Engineer: The target is peroxisomal protein 2 from Schizosaccharomyces pombe: MTHNTMLQRFNGLLEPTHLYIVSVVAYSACNRPDKISGIAKEAMEHVGPSIYPKLREALVKSSPLVGFPRTINSLREMTTNIPPPFPDEFARAADADIDTGKRGKIYFEKTYGKVTQRVLRSMQSSSLDLANIALDYAYGKVLSFNEVVSPLETSLMIIAALVPQDVNPQLRGHLKGALNHGATKEQVMSARNIALEISKECGIQFKGDIETL

The starting antibody Fv, numbered sequentially along each chain, is: VH: EVQLVQSGAEVKKPGSSVKVSCKASGGTFSSYAISWVRQAPGQGLEWMGVIIPIFGTADYAQKFQGRVTITADESTSTAYMELSSLRSEDTAVYYCARDLWGEYDAFDIWGQGTLVTVSS VL: NFMLTQPHSVSESPGKTVTISCTRSSGSIDSNYVQWYQQRPGSAPTTVIYEDNQRPSGVPDRFSGSIDSSSNSASLTISGLKTEDEADYYCQSYDSSNYHVVFGGGTKLTVL

Here is the predicted structure of the unmutated complex.
């Protein structure tokens, strides 16, 4: 294979904006921040400078899944090597005026549908605090904020973050959850397959097959 | 493809215990839950409980609370169901079944069943 | 705790259509997915419907599932009945309040 760009490499699997979101998050989850700036440069060239805030927000949104250390390193690589084309802002400033816990609960319920309570109880059976942190922080403050990265794009981002981590139970829920947030079956499988290929490139070892729809 | 293979039939006396094994092959053992379901002769299906191996947590049907223990050993990809204080009405075929928890709460793969006969 | 009530038996001729009901005693049938299992004598159950109305690969399209919120029930419908459809059929749902799997009592289908 002699393709040099992400767009050439994964031709036709996702529209460019979705491809770049999936790509930066997958490499971040693989602890390859060195790949991020090249992808961001390609994205700005093919989509335009308006994609930069989306990629930054996708990385920020990935932090409950990828972890702060890898997210910090990934964001630093992007901003150090590509000056932001626009001033940074507190994207969530207006959240101070709303009940983000309720927003997160609604988002969580849309993700899991009829199996919502079983998923919640499974987390609670291990730790009540973790279940609350997941709802209030991960869903409430982070994932359910959709003014920059949409619910569909967030779902593709989540898949990209989870595939490298070899966590089939969580991945299984979010593959189906992406459909609930408006992704097509083709988009979901493309995001999963792109993230899987990136994971293999990065040397990630999997214990078994990675979930599909 | 996942297959669930259970231990062989057992004959037990009232008051004793039985431990049935359920070995999974294929796939990642910790990526799904294992439920135990029994069926007395001529009767319907009765759920006993479930274990989620990645969390090591089990839930039990109220009827069996205090008599049943469900465990898992990830290193051997094996789930176990132990039923104590056996009575004649515990005579049944015991099934293990894969449950893709958090998806649709359905059993998609069943073990072959283990007949446990409790008689004096 | 809720129960799922099924008729004890149903019968119908080959080529005809049969419907097996599954009524939830308390709480809404819509609260959790309903599954349907087929069990032939001497065999483990197999899934014919999951998530209310979805068929696993390999299950003929003459098997269908539905939900009726007004009667608080689920239904399994088998059209174009064949003699191999003769089996016991169980509905199943999840009690999220008590974290229990609930099976219906089972329905014996006879194809005459």

Analyst: Every structure and binding change here comes from a computed prediction rather than a measurement.

Engineer: What does VH F55Q/E103Q/D105W, in CDR-H2 and CDR-H3, do?

Analyst: The starting design has no reliable placement on the target, so the old residues have no contacts to assign. The candidate scores just as poorly. Removing two acidic side chains and relocating an aromatic one leaves the pose unresolved, and the start remains the working design.

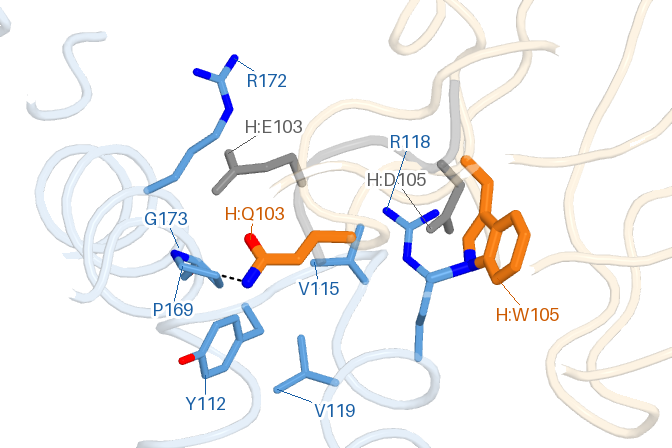
VH E103Q/D105W with target Y112, R118, P169 and R172, showing old side chains in gray, new ones in orange and target residues in blue. Each close-up shows one of several predicted models, with close polar atoms joined by dashes; the discussion ignores those that don't recur across predictions.

Engineer: And VH V50E/G102F/E103G/Y104E, in the same loops of that unplaced design?

Analyst: It scores far above the start and becomes the working design. VH F102 rests against target S122 and P169, and VH E104 forms salt bridges with target R172 and K176. VH E50 only grazes target R118, as VH G103 does target V115. An aromatic anchor and acids facing a basic surface plausibly help settle the pose, but no single substitution can take the credit.

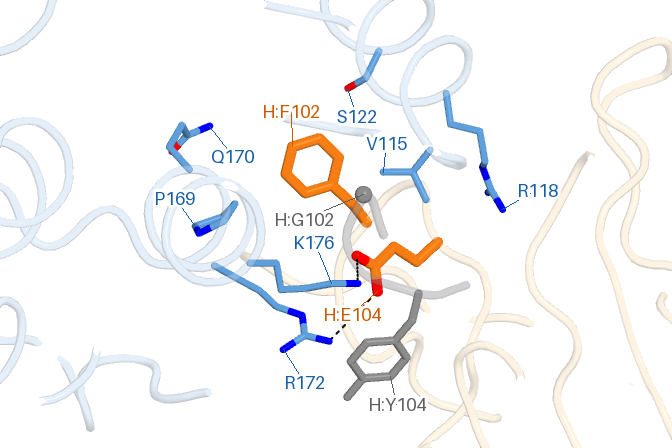
VH G102F/Y104E with target S122, P169, R172 and K176, the old binder overlaid on the new pose.

Engineer: VH G103 hardly reaches target V115. What happens with VH G103W?

Analyst: Predicted binding is about unchanged, so glycine stays. The tryptophan lies against target R172, L175, K176, T212 and L213, with a backbone hydrogen bond to K176, but VH E104 loses its salt bridges. The gains and losses may cancel.

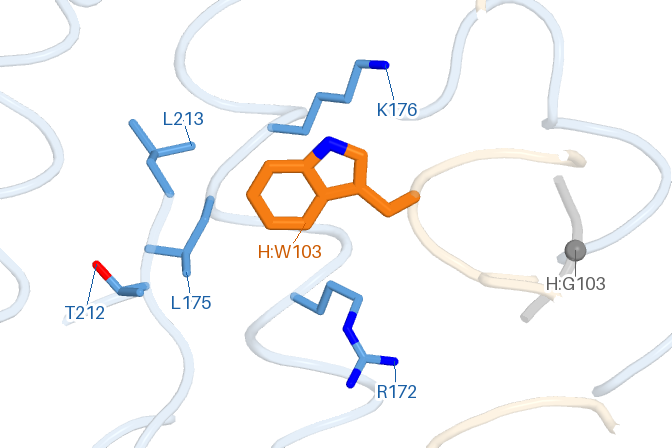
VH G103W with target R172, L175, K176, T212 and L213, the old binder overlaid on the new pose.

Engineer: What about VH S31D in CDR-H1, with VL H100E/V101W in CDR-L3?

Analyst: VH S31 touches target P169, while neither VL residue makes a lasting contact. The candidate is predicted to strengthen binding greatly, and all three substitutions carry forward. VH D31 keeps that contact and hydrogen-bonds to target N168. VL W101 lies against target R118, and VL E100 makes no consistent contact. VH F102 also reaches target Y112 and Q170, though VH E104 loses its bridge to target R172. The new hydrogen bond and an aromatic face against arginine could both contribute.

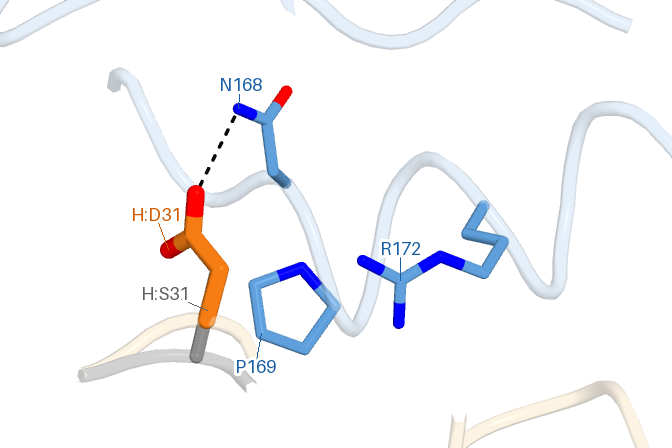
VH S31D with target N168, P169 and R172.

Engineer: In CDR-L3, VL Y94 sits against target R118 and VL Y99 against target R121. How does VL Y94W/Y99W fare?

Analyst: It scores below the working design, so both tyrosines stay. VL W94 still meets target R118, and VL W99 spreads over target R118, R121 and S122. However, VH D59 loses its salt bridge to target R121, and VH W101 leaves target P169. The bulkier rings may displace interactions worth more than those they add.

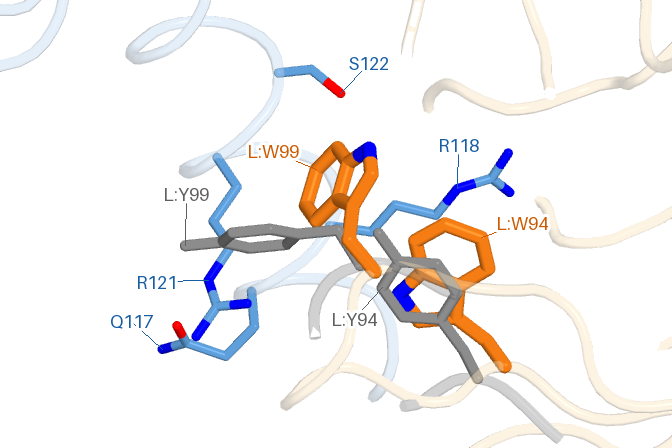
VL Y94W/Y99W with target Q117, R118, R121 and S122.

Engineer: What comes of VH F102W with VL D30A/Y99H?

Analyst: VH F102 nestles among target Y112, V119, P169 and Q170. VL D30, in CDR-L1, has a backbone hydrogen bond to target K114, and VL Y99 touches target R121. The combination is predicted to weaken binding sharply and is dropped. No dependable pose remains, so contacts cannot show which substitution is responsible.

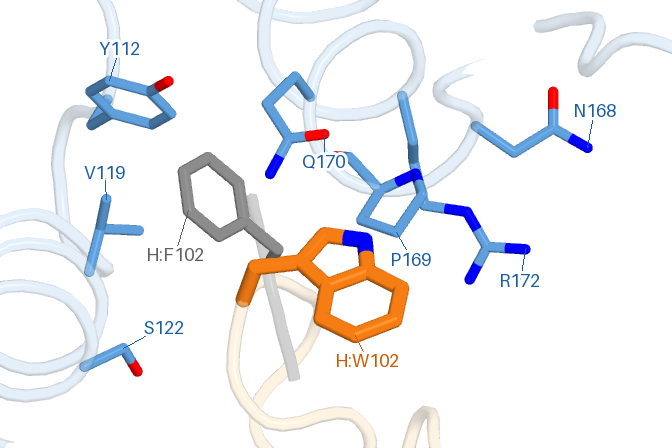
VH F102W with target Y112, V119, P169 and Q170.

Engineer: And VL Y99H alone, replacing the ring against target R121?

Analyst: It scores about level with the working design and is not kept. Histidine preserves the contact with target R121, so the smaller ring seems sufficient. By itself, this substitution does not explain the previous drop.

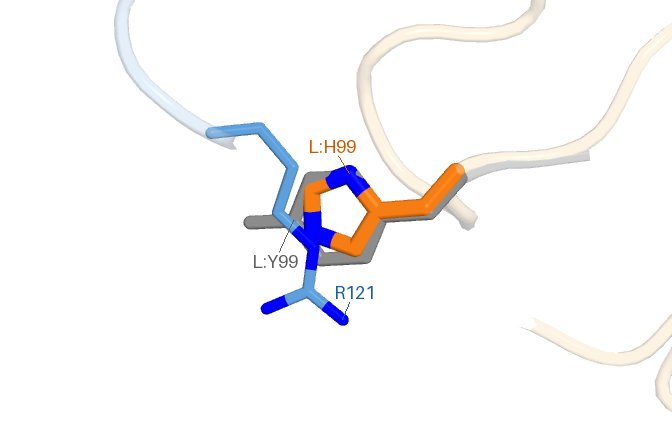
VL Y99H with target R121.

Engineer: How about VH F102W/E104Y with VL Y99H?

Analyst: VH F102 and VL Y99 have the contacts just described, and VH E104 lies along target R172 and K176, with a salt bridge to the latter. This candidate scores above the working design and replaces it. VH W102 keeps the phenylalanine's contacts, adds target S122 and M123, and hydrogen-bonds to target Y112. VH Y104, the starting residue restored, gives up the bridge but retains the packing and adds a backbone hydrogen bond to target R118. VL H99 hydrogen-bonds to target R121.

The indole, larger than a phenyl ring and able to donate a hydrogen bond, may fill this site better. Yet VH W102 is also in the candidate that loses its pose, so either VL D30A does the harm there or the tryptophan depends on VH Y104.

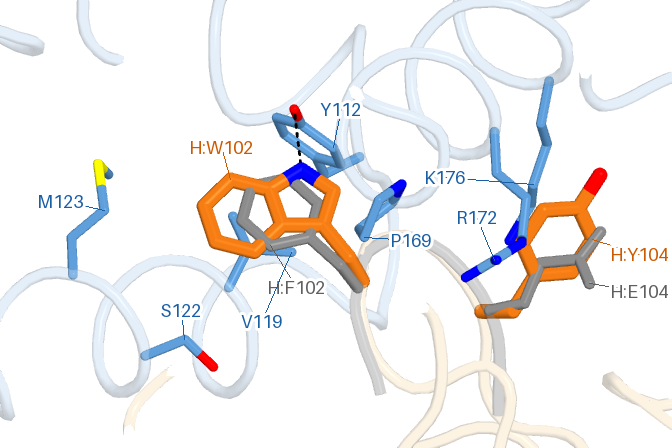
VH F102W/E104Y with target Y112, M123, P169, R172 and K176.

Engineer: VH T28, in CDR-H1, just brushes target K207 and G208. What does VH T28R do?

Analyst: It is predicted to strengthen binding and joins the working design. The arginine forms a salt bridge with target D166 and hydrogen-bonds to the backbone of target G208 and D209. As the only substitution, it earns the credit. Its reach to an acid and to backbone oxygens apparently outweighs the nearby positive charge of target K207.

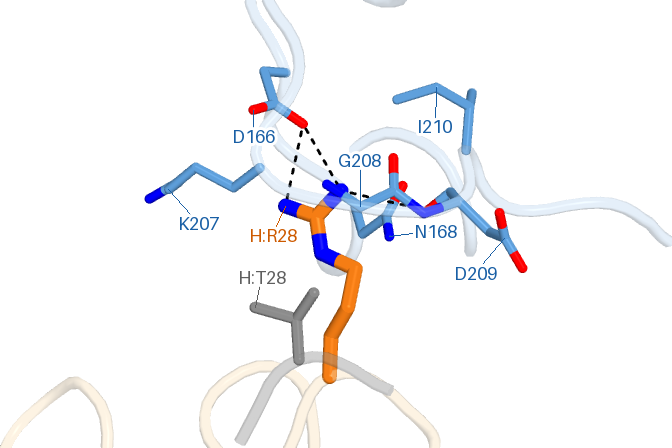
VH T28R with target D166, K207, G208 and D209.

Engineer: What about VH E50V with VL N32H?

Analyst: VH E50 now forms a salt bridge with target R118, while VL N32, in CDR-L1, skims target K114. The pair scores below the working design and is set aside. Valine has no stable contact, whereas VL H32 hydrogen-bonds to the backbone of target K114. Losing an acid beside target R118 is the likely cost, though this pair alone cannot establish that.

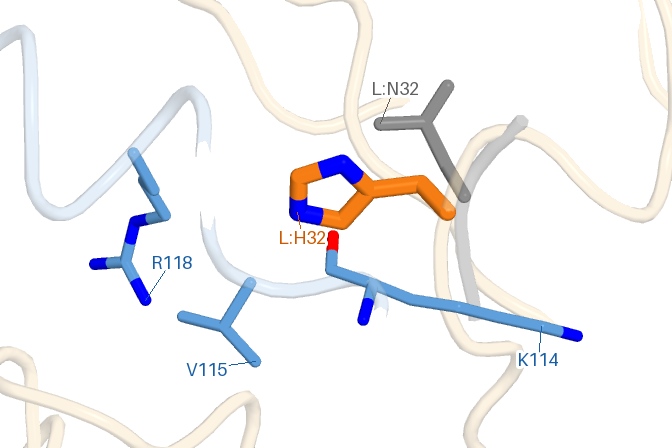
VL N32H with target K114, V115 and R118.

Engineer: Suppose VL N32H comes with VH W101Y instead. That CDR-H3 tryptophan touches target S122 and P169 and hydrogen-bonds to the serine.

Analyst: Predicted binding hardly moves, and neither substitution is adopted. VH Y101 keeps only target P169, and VL H32 lightly touches target K114 and Q117. The histidine seems tolerated, which points further toward VH E50V as the cause of the preceding loss.

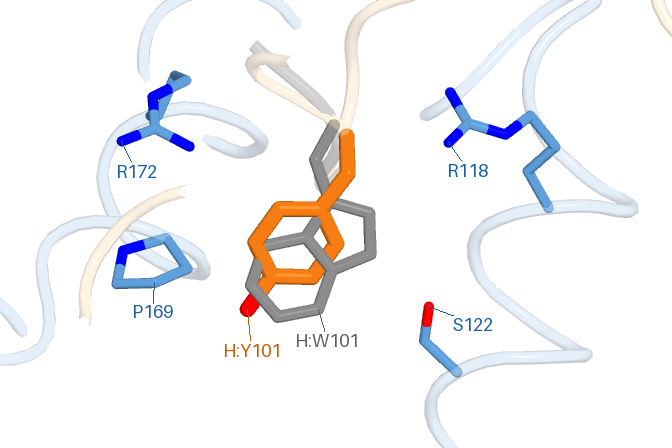
VH W101Y with target R118, S122, P169 and R172.

Engineer: And VH W101Y alone, at that same contact with target S122 and P169?

Analyst: It scores on a par with the working design, which keeps its tryptophan. Tyrosine again holds target P169 and lets go of target S122, suggesting that this hydrogen bond is dispensable. The result also argues against two opposing effects hiding in the previous pair.

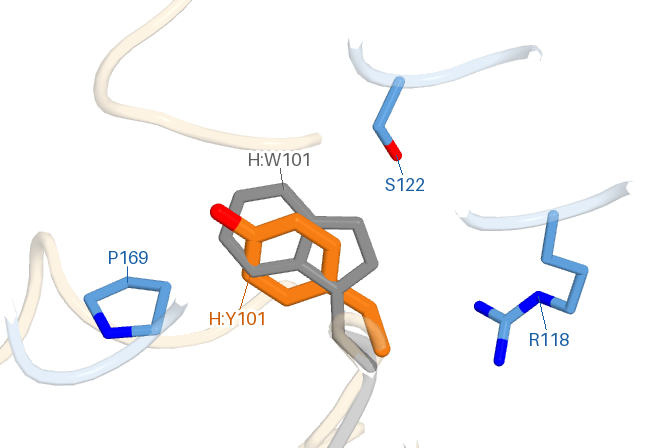
VH W101Y with target R118, S122 and P169.

Engineer: VH G27, in CDR-H1, has no persistent target contact. What does VH G27Y/W101Y give?

Analyst: There is no clear change in predicted binding, so the working design stands. VH Y27 finds no steady partner either, and VH Y101 behaves as before. VH R28 shifts its hydrogen bonding from the backbone of target G208 and D209 to that of target D166. A ring that does not engage the target probably has little to offer.

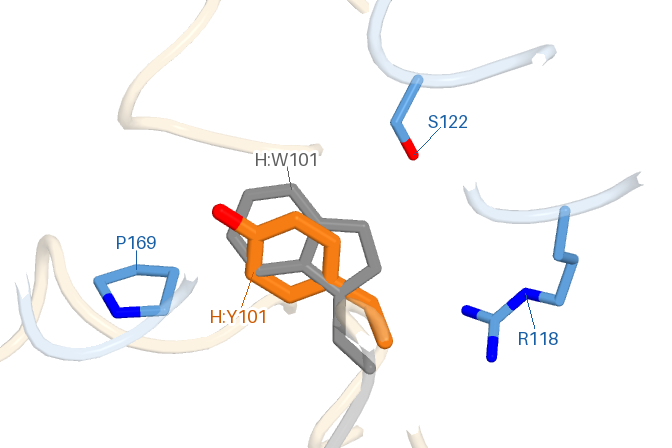
VH W101Y beside target R118, S122 and P169.

Engineer: How does VH D59E/W102N with VL S96L fare?

Analyst: VH D59, in CDR-H2, pairs with target R121. VH W102 fills the site around target Y112, V119, M123 and P169, and VL S96, in CDR-L3, grazes target Q117. The candidate is predicted to weaken binding and is not kept. VH E59 preserves the salt bridge, and VL L96 settles against target Q117 and R118. VH N102, however, holds only target P169, through packing and a hydrogen bond to its backbone. Losing the broad aromatic contact is the likeliest cause, although that substitution is not isolated.

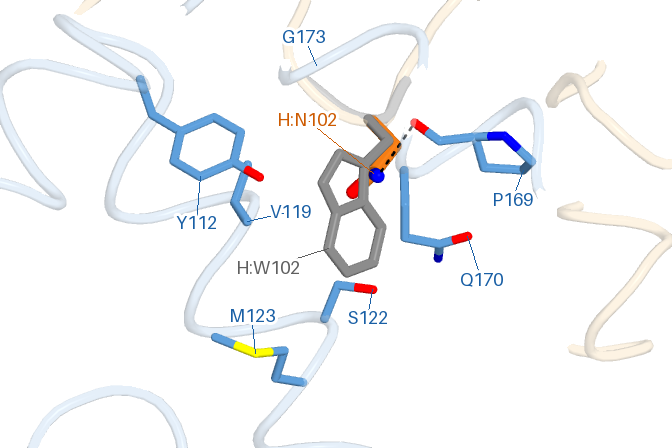
VH W102N with target Y112, V119, M123, P169 and Q170.

Engineer: Which design comes out best overall?

Analyst: The one carrying VH T28R/S31D/V50E/G102W/E103G and VL Y99H/H100E/V101W, which scores far above the start and has a confidently predicted interface: VH: EVQLVQSGAEVKKPGSSVKVSCKASGGRFSDYAISWVRQAPGQGLEWMGEIIPIFGTADYAQKFQGRVTITADESTSTAYMELSSLRSEDTAVYYCARDLWWGYDAFDIWGQGTLVTVSS VL: NFMLTQPHSVSESPGKTVTISCTRSSGSIDSNYVQWYQQRPGSAPTTVIYEDNQRPSGVPDRFSGSIDSSSNSASLTISGLKTEDEADYYCQSYDSSNHEWVFGGGTKLTVL

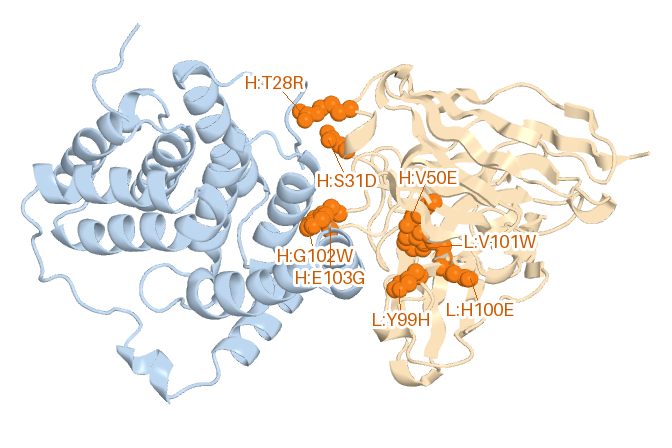
The whole final complex, with the target pale blue, the binder pale orange and side chains that differ from the start as orange spheres.

Engineer: What does this target want from a binder?

Analyst: The predictions favor a large aromatic at VH 102, among target Y112, V119, M123 and P169, with tryptophan doing best in the company of VH Y104. Around it, they favor acids facing the target's basic residues. VH E50, D99 and D105 meet target R118, VH D59 meets target R121, VL E51 meets target K176, and VL D52 meets target K114, though most of these rest on modelled contacts alone. VL Y94 and W101 add rings against target R118. In CDR-H1, VH D31 supplies a hydrogen bond to target N168, and the clearest single gain is arginine at VH 28, reaching target D166.

Tyrosine at VH 101 and either tyrosine or histidine at VL 99 are tolerated, while extra bulk at VH 27 or 103 brings no predicted benefit. The predictions argue against tryptophans at VL 94 and 99 together and, less directly, against a small polar residue at VH 102 or removing the acid at VH 50 or possibly VL 30.